Design review of a minibinder against a Butyrivibrio regulator

The target was a helix-turn-helix transcriptional regulator from an unclassified Butyrivibrio.

Target sequence: MFDILGRITELRNERGWSVYRLAKNAKIPQSSMATWYNKELAPPMEAIEKMCMAFGITLAEFFEEKHTDNAETLLAKHRKLADLSQEELAKRAGISVESICAYEQGKRDISRAQYRIVKRLASVLECNADDIVENS

Starting binder sequence: SRRRRERLLAAARALARALLRGRGDDAHLAEIEDAIDDYSNNPNSYRRQRRLVVDLARLVEDIRAADPTDDERPRARALLRAAYEIAQL

Predicted structure:
Amino acid sequence: MFDILGRITELRNERGWSVYRLAKNAKIPQSSMATWYNKELAPPMEAIEKMCMAFGITLAEFFEEKHTDNAETLLAKHRKLADLSQEELAKRAGISVESICAYEQGKRDISRAQYRIVKRLASVLECNADDIVENS
Amino acid sequence: SRRRRERLLAAARALARALLRGRGDDAHLAEIEDAIDDYSNNPNSYRRQRRLVVDLARLVEDIRAADPTDDERPRARALLRAAYEIAQL
């Protein structure tokens, strides 16, 4: 599932816009924006079109994977793709939240983790172990 | 659900066919159908899902930028809506 609200947040943060500023620039009622964020709802397509126009991007660019700096790990990308919090991933994988956080920040090298741990993470994330191990 | 995914993919294929055959662009249609098939055969693949959504959105943009006919406008709108729903699967 594509993280629609996460993408909106990323795009407004790049521009230094609050939710209020985005609503104003996109001509969307503030109450509608508040509802989508508070209830974690996908906005209707028409609202996404208005937001893209305000951001100055196309709808295709909205859905494109942003090229991130080298800061975001593959584990973090796949956890977000699976729509899991760090706490929920930790619970399901039987690993401490602190370890998940350290792997995602690159403070602990997941390629040096025991294979059974990497397989368990990949199983929870419904991906292959190779999808979350960083390549040099 | 599987039933909803299959319905959306069938709708997207039909709309893309109508738009691209109407313009005689068989090469672009083949690319779209390949993306649909690739995702359909790998429904847990986020990369393939996103590729399909992006490809459909770009097709809609191409049609809208190229002086769409009265028949093409509602088809392009419907295709964009299908792409948006596919993104949420």

All structures and all effects on binding described here came from prediction rather than measurement.

Our model suggested that A82T did not affect recognition of the target. Neither alanine nor threonine at this position in the binder's fourth helix made lasting contact with the target, and the starting design remained the reference.

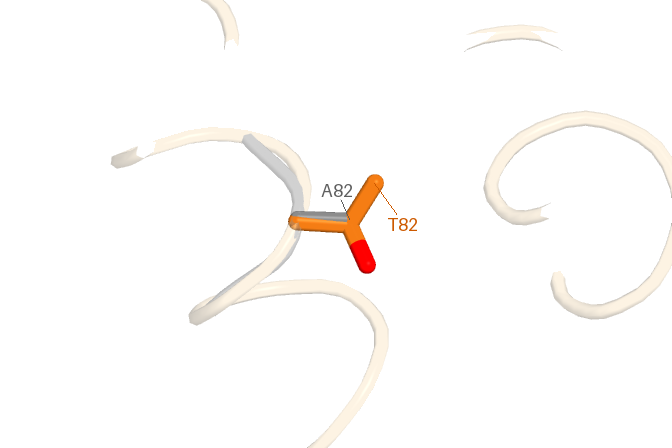
A82T, with the old binder laid onto the new pose and the old side chain in gray and the new in orange; target residues, blue in these close-ups, are too distant to appear here. Each close-up shows one of several predicted models, with close polar atoms joined by dashes; the text follows the consensus of the predictions, so the two can differ.

A35V left predicted binding unchanged. The site, in the binder's second helix, stayed off the interface. Binder Tyr46 gained a hydrogen bond to target Glu65, but with no evident benefit, and the change was dropped.

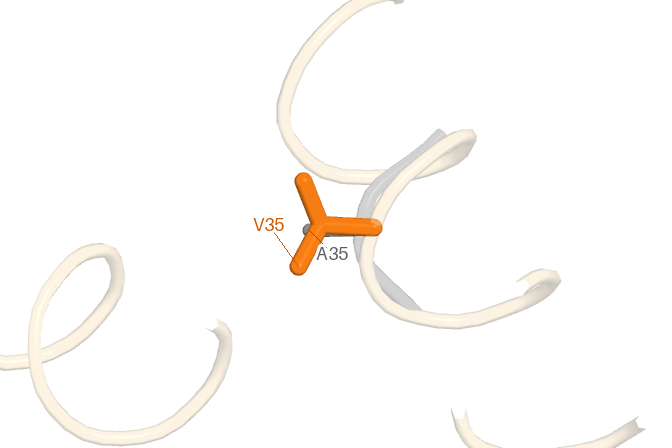
A35V, with no target residue near enough to be drawn.

With N44Y, the binder was expected to grip the target about the same. This loop position did not engage the target even with the larger aromatic side chain, so the binder kept Asn44.

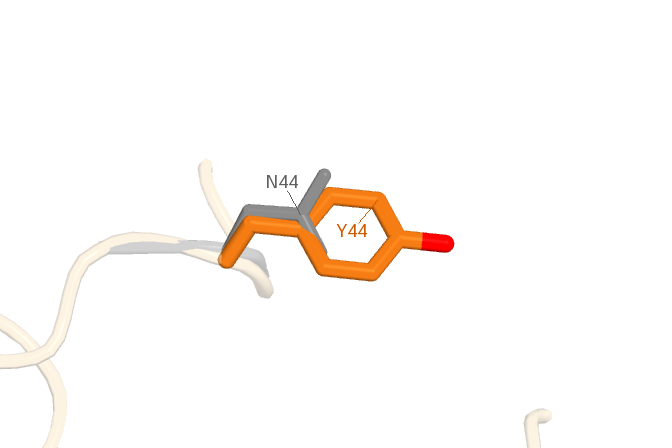
N44Y, with the old binder laid onto the new pose and no target residue in range.

The model indicated that R81M/Y84F hindered recognition. In the binder's fourth helix, Met81 still touched target Met45 but could not replace arginine's salt bridge to Glu46. Binder Phe84, lacking the tyrosine hydroxyl, lost the hydrogen bond to the backbone of target Pro43. It stayed against Met45, Ile48 and Phe63 but no longer reached Ile4, Pro43 or Pro44. Either change could have been responsible, and neither was kept.

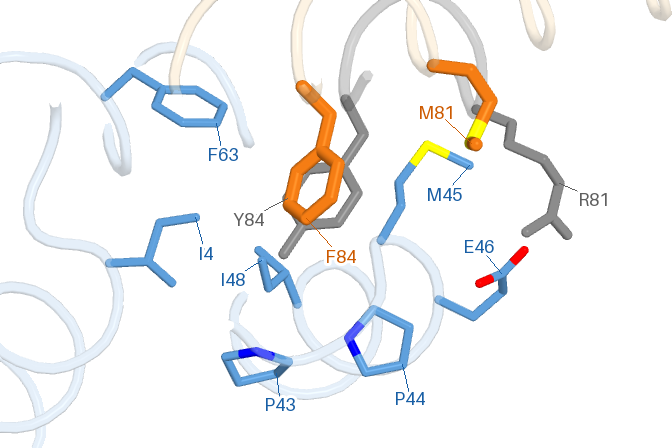
R81M/Y84F among target Ile4, Pro43, Pro44, Met45, Glu46, Ile48 and Phe63.

R50M strengthened predicted binding. Arg50, in the binder's third helix, had lain against target Phe2 and Phe63, with a hydrogen bond to the Phe63 backbone and a salt bridge to Glu65. Methionine kept only the contacts with the phenylalanines, while binder Tyr46 picked up a hydrogen bond to target Glu65. A flexible, uncharged side chain probably suited these aromatic neighbours well enough to outweigh the lost polar bonds. This variant became the reference.

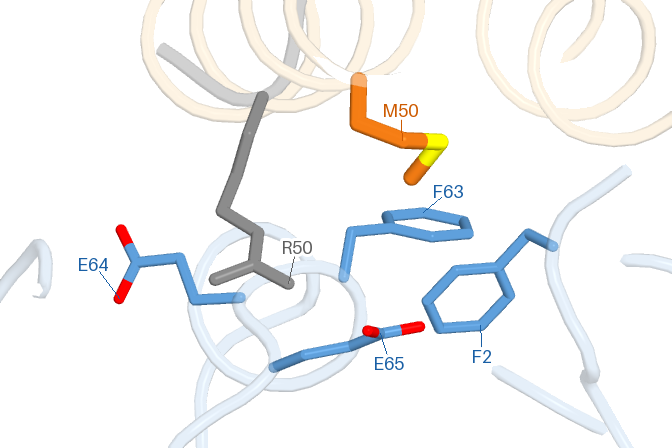
R50M beside target Phe2, Phe63, Glu64 and Glu65.

With Y84V, the binder's modelled grip was worse. The short valine reached only target Met45 and Phe63, giving up Ile4, Pro44, Ile48 and the hydrogen bond to the Pro43 backbone. A new hydrogen bond from binder Gln88 to the backbone of target Phe2 apparently could not compensate. As a lone change, this pointed to the value of binder Tyr84 itself, which was retained.

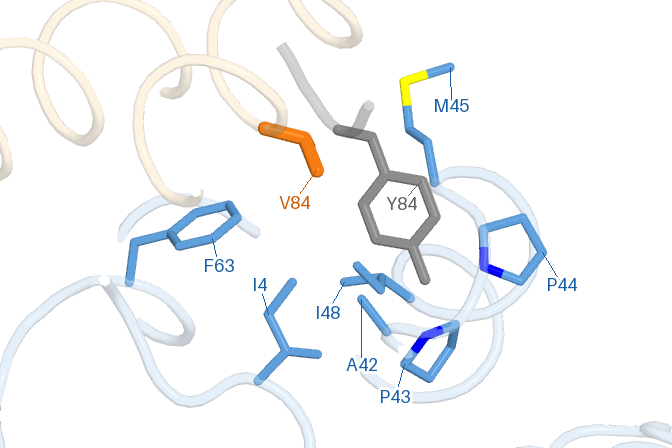
Y84V among target Ile4, Ala42, Pro43, Pro44, Met45, Ile48 and Phe63.

Our model suggested that V53F/A87V severely hindered recognition. These positions, in the binder's third and fourth helices, met target Phe63 both before and after. Binder Val87 touched target Phe2 but lacked the backbone-to-backbone hydrogen bond that alanine had made with it. Binder Val54 also parted from target Phe63, and binder Leu80 from target Glu49. The added bulk may have crowded a close fit around Phe63, though neither change could be blamed alone. Both were discarded.

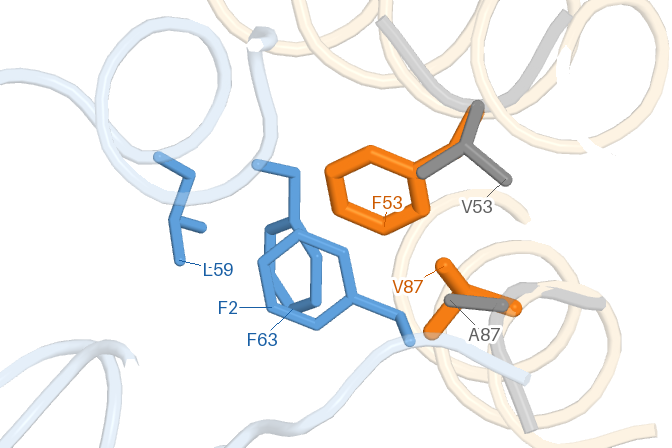
V53F/A87V with target Phe2, Leu59 and Phe63.

L80I/E85G was predicted to strengthen binding. In the binder's fourth helix, Ile80 kept leucine's contacts with target Met45 and Leu59 but not with Glu49, while position 85 had no consistent partner in the target as either residue. Elsewhere, binder Glu61 settled against target Leu59, and binder Arg77 left target Met45. Isoleucine may have fitted the hydrophobic patch better, but the contacts did not show which change helped. Both went into the new reference.

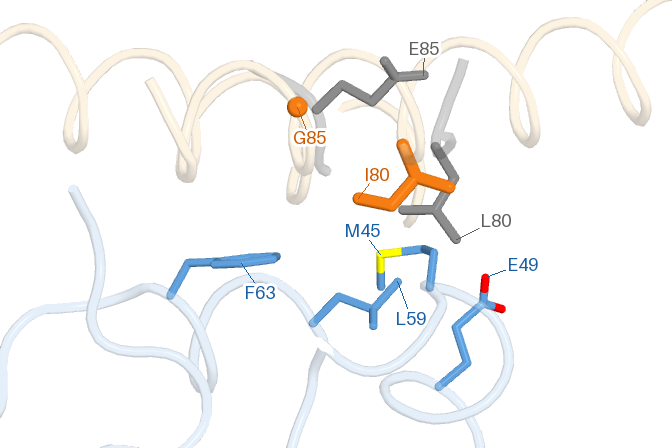
L80I/E85G with target Met45, Glu49, Leu59 and Phe63.

With R47A, the computed grip was about the same. Arg47, in the binder's third helix, had no persistent target contact to lose, and alanine added none. The reference stood.

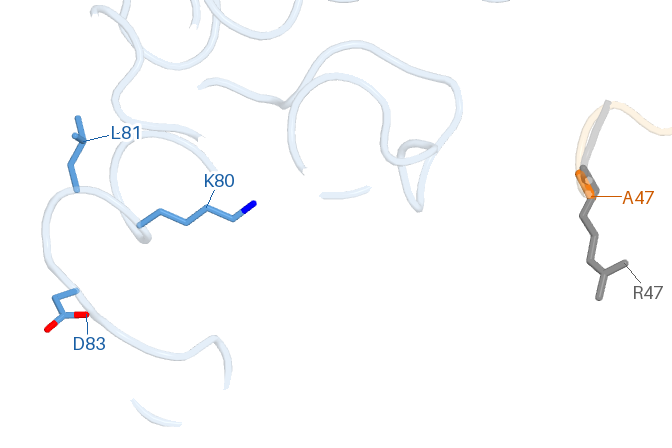
R47A with target Lys80, Leu81 and Asp83.

In the model, Y46W hindered recognition. Tryptophan in the binder's third helix preserved tyrosine's contacts with target Met1 and Phe2, and also touched and hydrogen-bonded to Glu65. However, binder Glu61 no longer rested against target Leu59, nor binder Gln88 against target Ile4. The larger ring may have shifted the binder at the expense of these more distant contacts, and the change was not adopted.

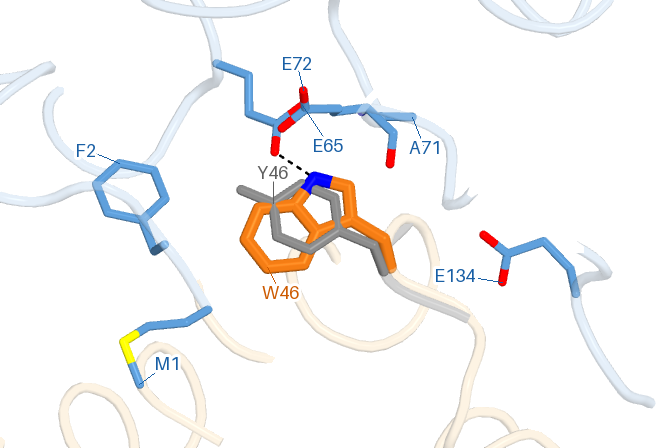
Y46W, with the old binder laid onto the new pose, near target Met1, Phe2, Glu65, Ala71, Glu72 and Glu134.

R47F/A57W greatly weakened predicted binding. In the binder's third helix, Ala57 had nestled against target Leu59 and Ala60, whereas Arg47 had no regular contact. The variant could not be placed reliably on the target, so its contacts were unknown. Tryptophan plausibly overfilled the space that alanine had occupied, although the earlier tolerance of alanine at position 47 did not clear phenylalanine there. Neither change was kept.

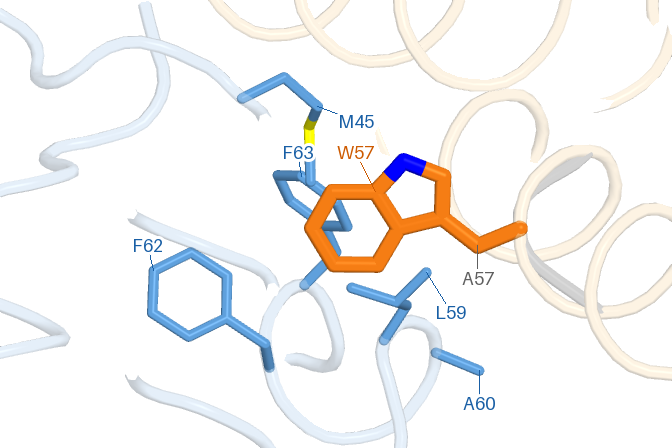
A57W, with the variant laid onto the earlier design's pose, beside target Met45, Leu59, Ala60, Phe62 and Phe63.

With E61D, the binder was predicted to grip the target better. Both acids, in the binder's third helix, lay against target Thr58 and Leu59 and hydrogen-bonded to the backbone of Leu59 and Ala60, so the contacts alone did not explain the gain. A carboxylate is a good partner for exposed backbone amides, and the shorter aspartate may have reached them with less strain or less loss of flexibility. This variant became the reference.

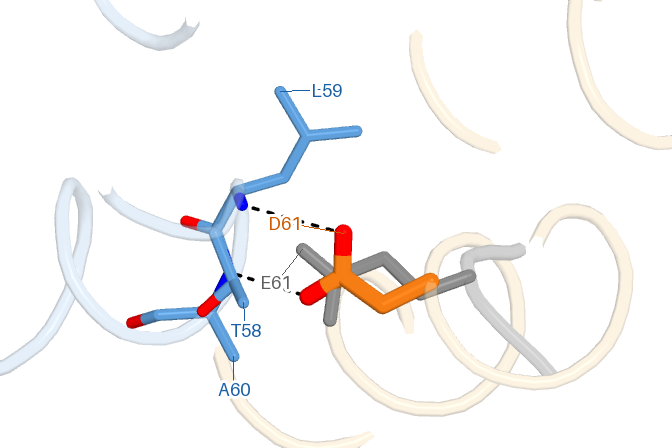
E61D against target Thr58, Leu59 and Ala60.

Our model suggested that D61H impaired recognition. Histidine touched only target Thr58 and made neither backbone hydrogen bond, and binder Arg77 lost its salt bridge to target Glu49. The bulkier, largely neutral ring seemed a poor substitute for a carboxylate, so the binder kept Asp61.

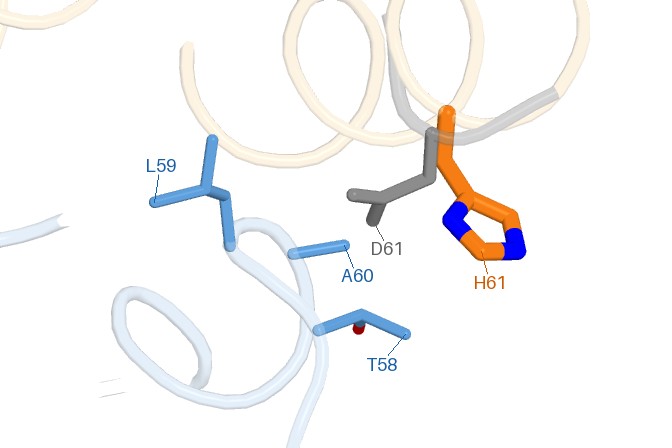
D61H against target Thr58, Leu59 and Ala60.

D62S left modelled binding unchanged. Although next to Asp61 in the binder's third helix, this position did not engage the target as either aspartate or serine. The change was not carried forward.

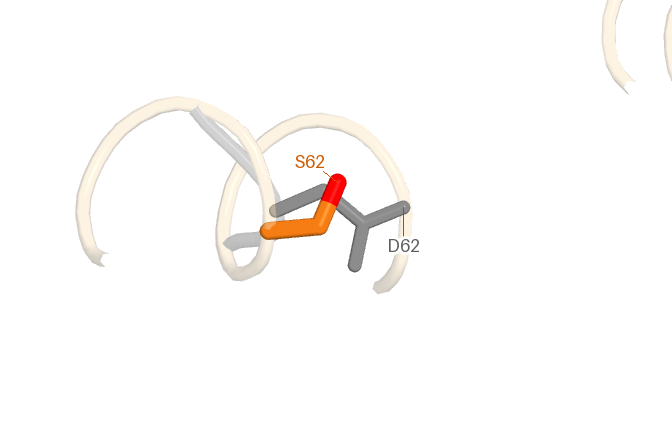
D62S, with no target residue close enough to show.

With R81K/Y84M, the binder was expected to grip less well. Binder Lys81 preserved the salt bridge to target Glu46 but lost touch with Met45. Binder Met84 still reached target Ile4, Met45, Ile48 and Phe63, but gave up Pro43 and Pro44 along with the backbone hydrogen bond. Binder Gln88 again bonded to the backbone of target Phe2. The result fitted a preference for tyrosine at position 84, though lysine may have contributed, and both changes were dropped.

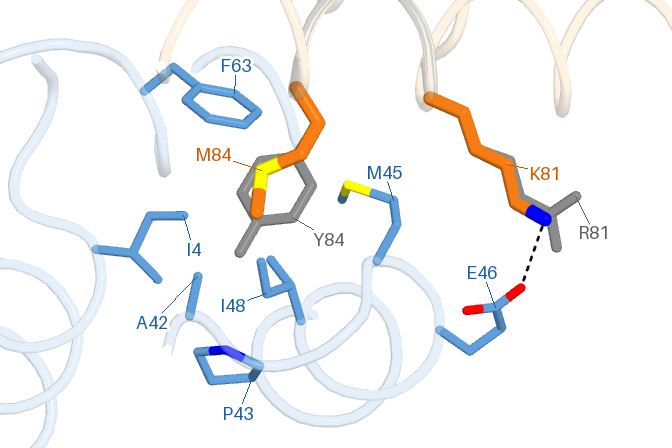
R81K/Y84M, with the old binder laid onto the new pose, among target Ile4, Ala42, Pro43, Met45, Glu46, Ile48 and Phe63.

I80M weakened predicted binding. Binder Met80 kept the contacts with target Met45 and Leu59 and even extended to Phe63, so lost contacts were not the explanation. The site may favor the compact, beta-branched shape of isoleucine over a longer, more flexible chain. The reference retained Ile80.

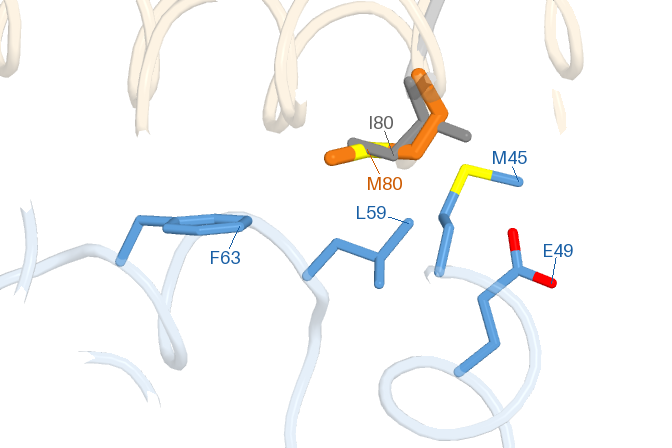
I80M with target Met45, Glu49, Leu59 and Phe63.

The best design overall carried R50M/E61D/L80I/E85G. It was predicted to bind far better than the starting design, and its interface was modelled with confidence.

Final binder sequence: SRRRRERLLAAARALARALLRGRGDDAHLAEIEDAIDDYSNNPNSYRRQMRLVVDLARLVDDIRAADPTDDERPRARALIRAAYGIAQL

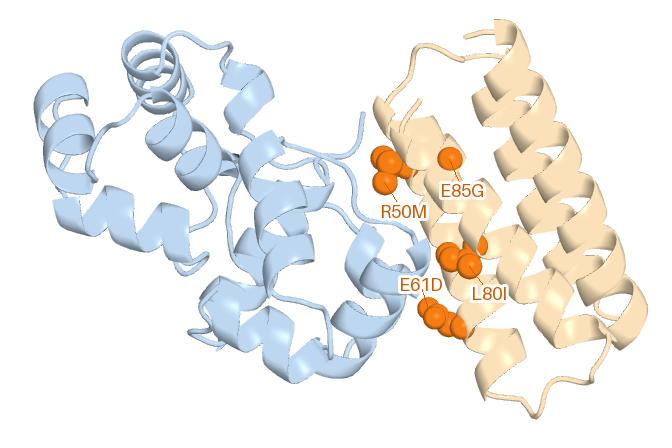
The whole final complex, with the target in pale blue, the binder in pale orange and the side chains that differ from the start as orange spheres.

The predictions favored a binder whose third and fourth helices covered the hydrophobic surface formed by target Phe2, Ile4, Met45, Ile48, Leu59 and Phe63. Binder position 84 did best with tyrosine, which combined broad nonpolar contact with a hydrogen bond to the backbone of target Pro43. Position 61 called for a carboxylate, preferably aspartate, against the backbone of target Leu59 and Ala60. Methionine was preferred to arginine at binder position 50, tyrosine to tryptophan at 46, and isoleucine to methionine at 80, although isoleucine's advantage over leucine was seen only together with Gly85. Around this core, binder Arg58 paired with target Glu64, binder Arg64 and Arg77 with target Glu49, and binder Arg81 with target Glu46, but none of these salt bridges was tested alone.

The predictions argued against replacing binder Tyr84 or removing the acid at position 61. They also disfavored added bulk at the closely fitting binder residues Val53, Ala57 and Ala87, on evidence from paired changes only. The single changes away from the interface, at binder positions 35, 44, 47, 62 and 82, offered no predicted gain.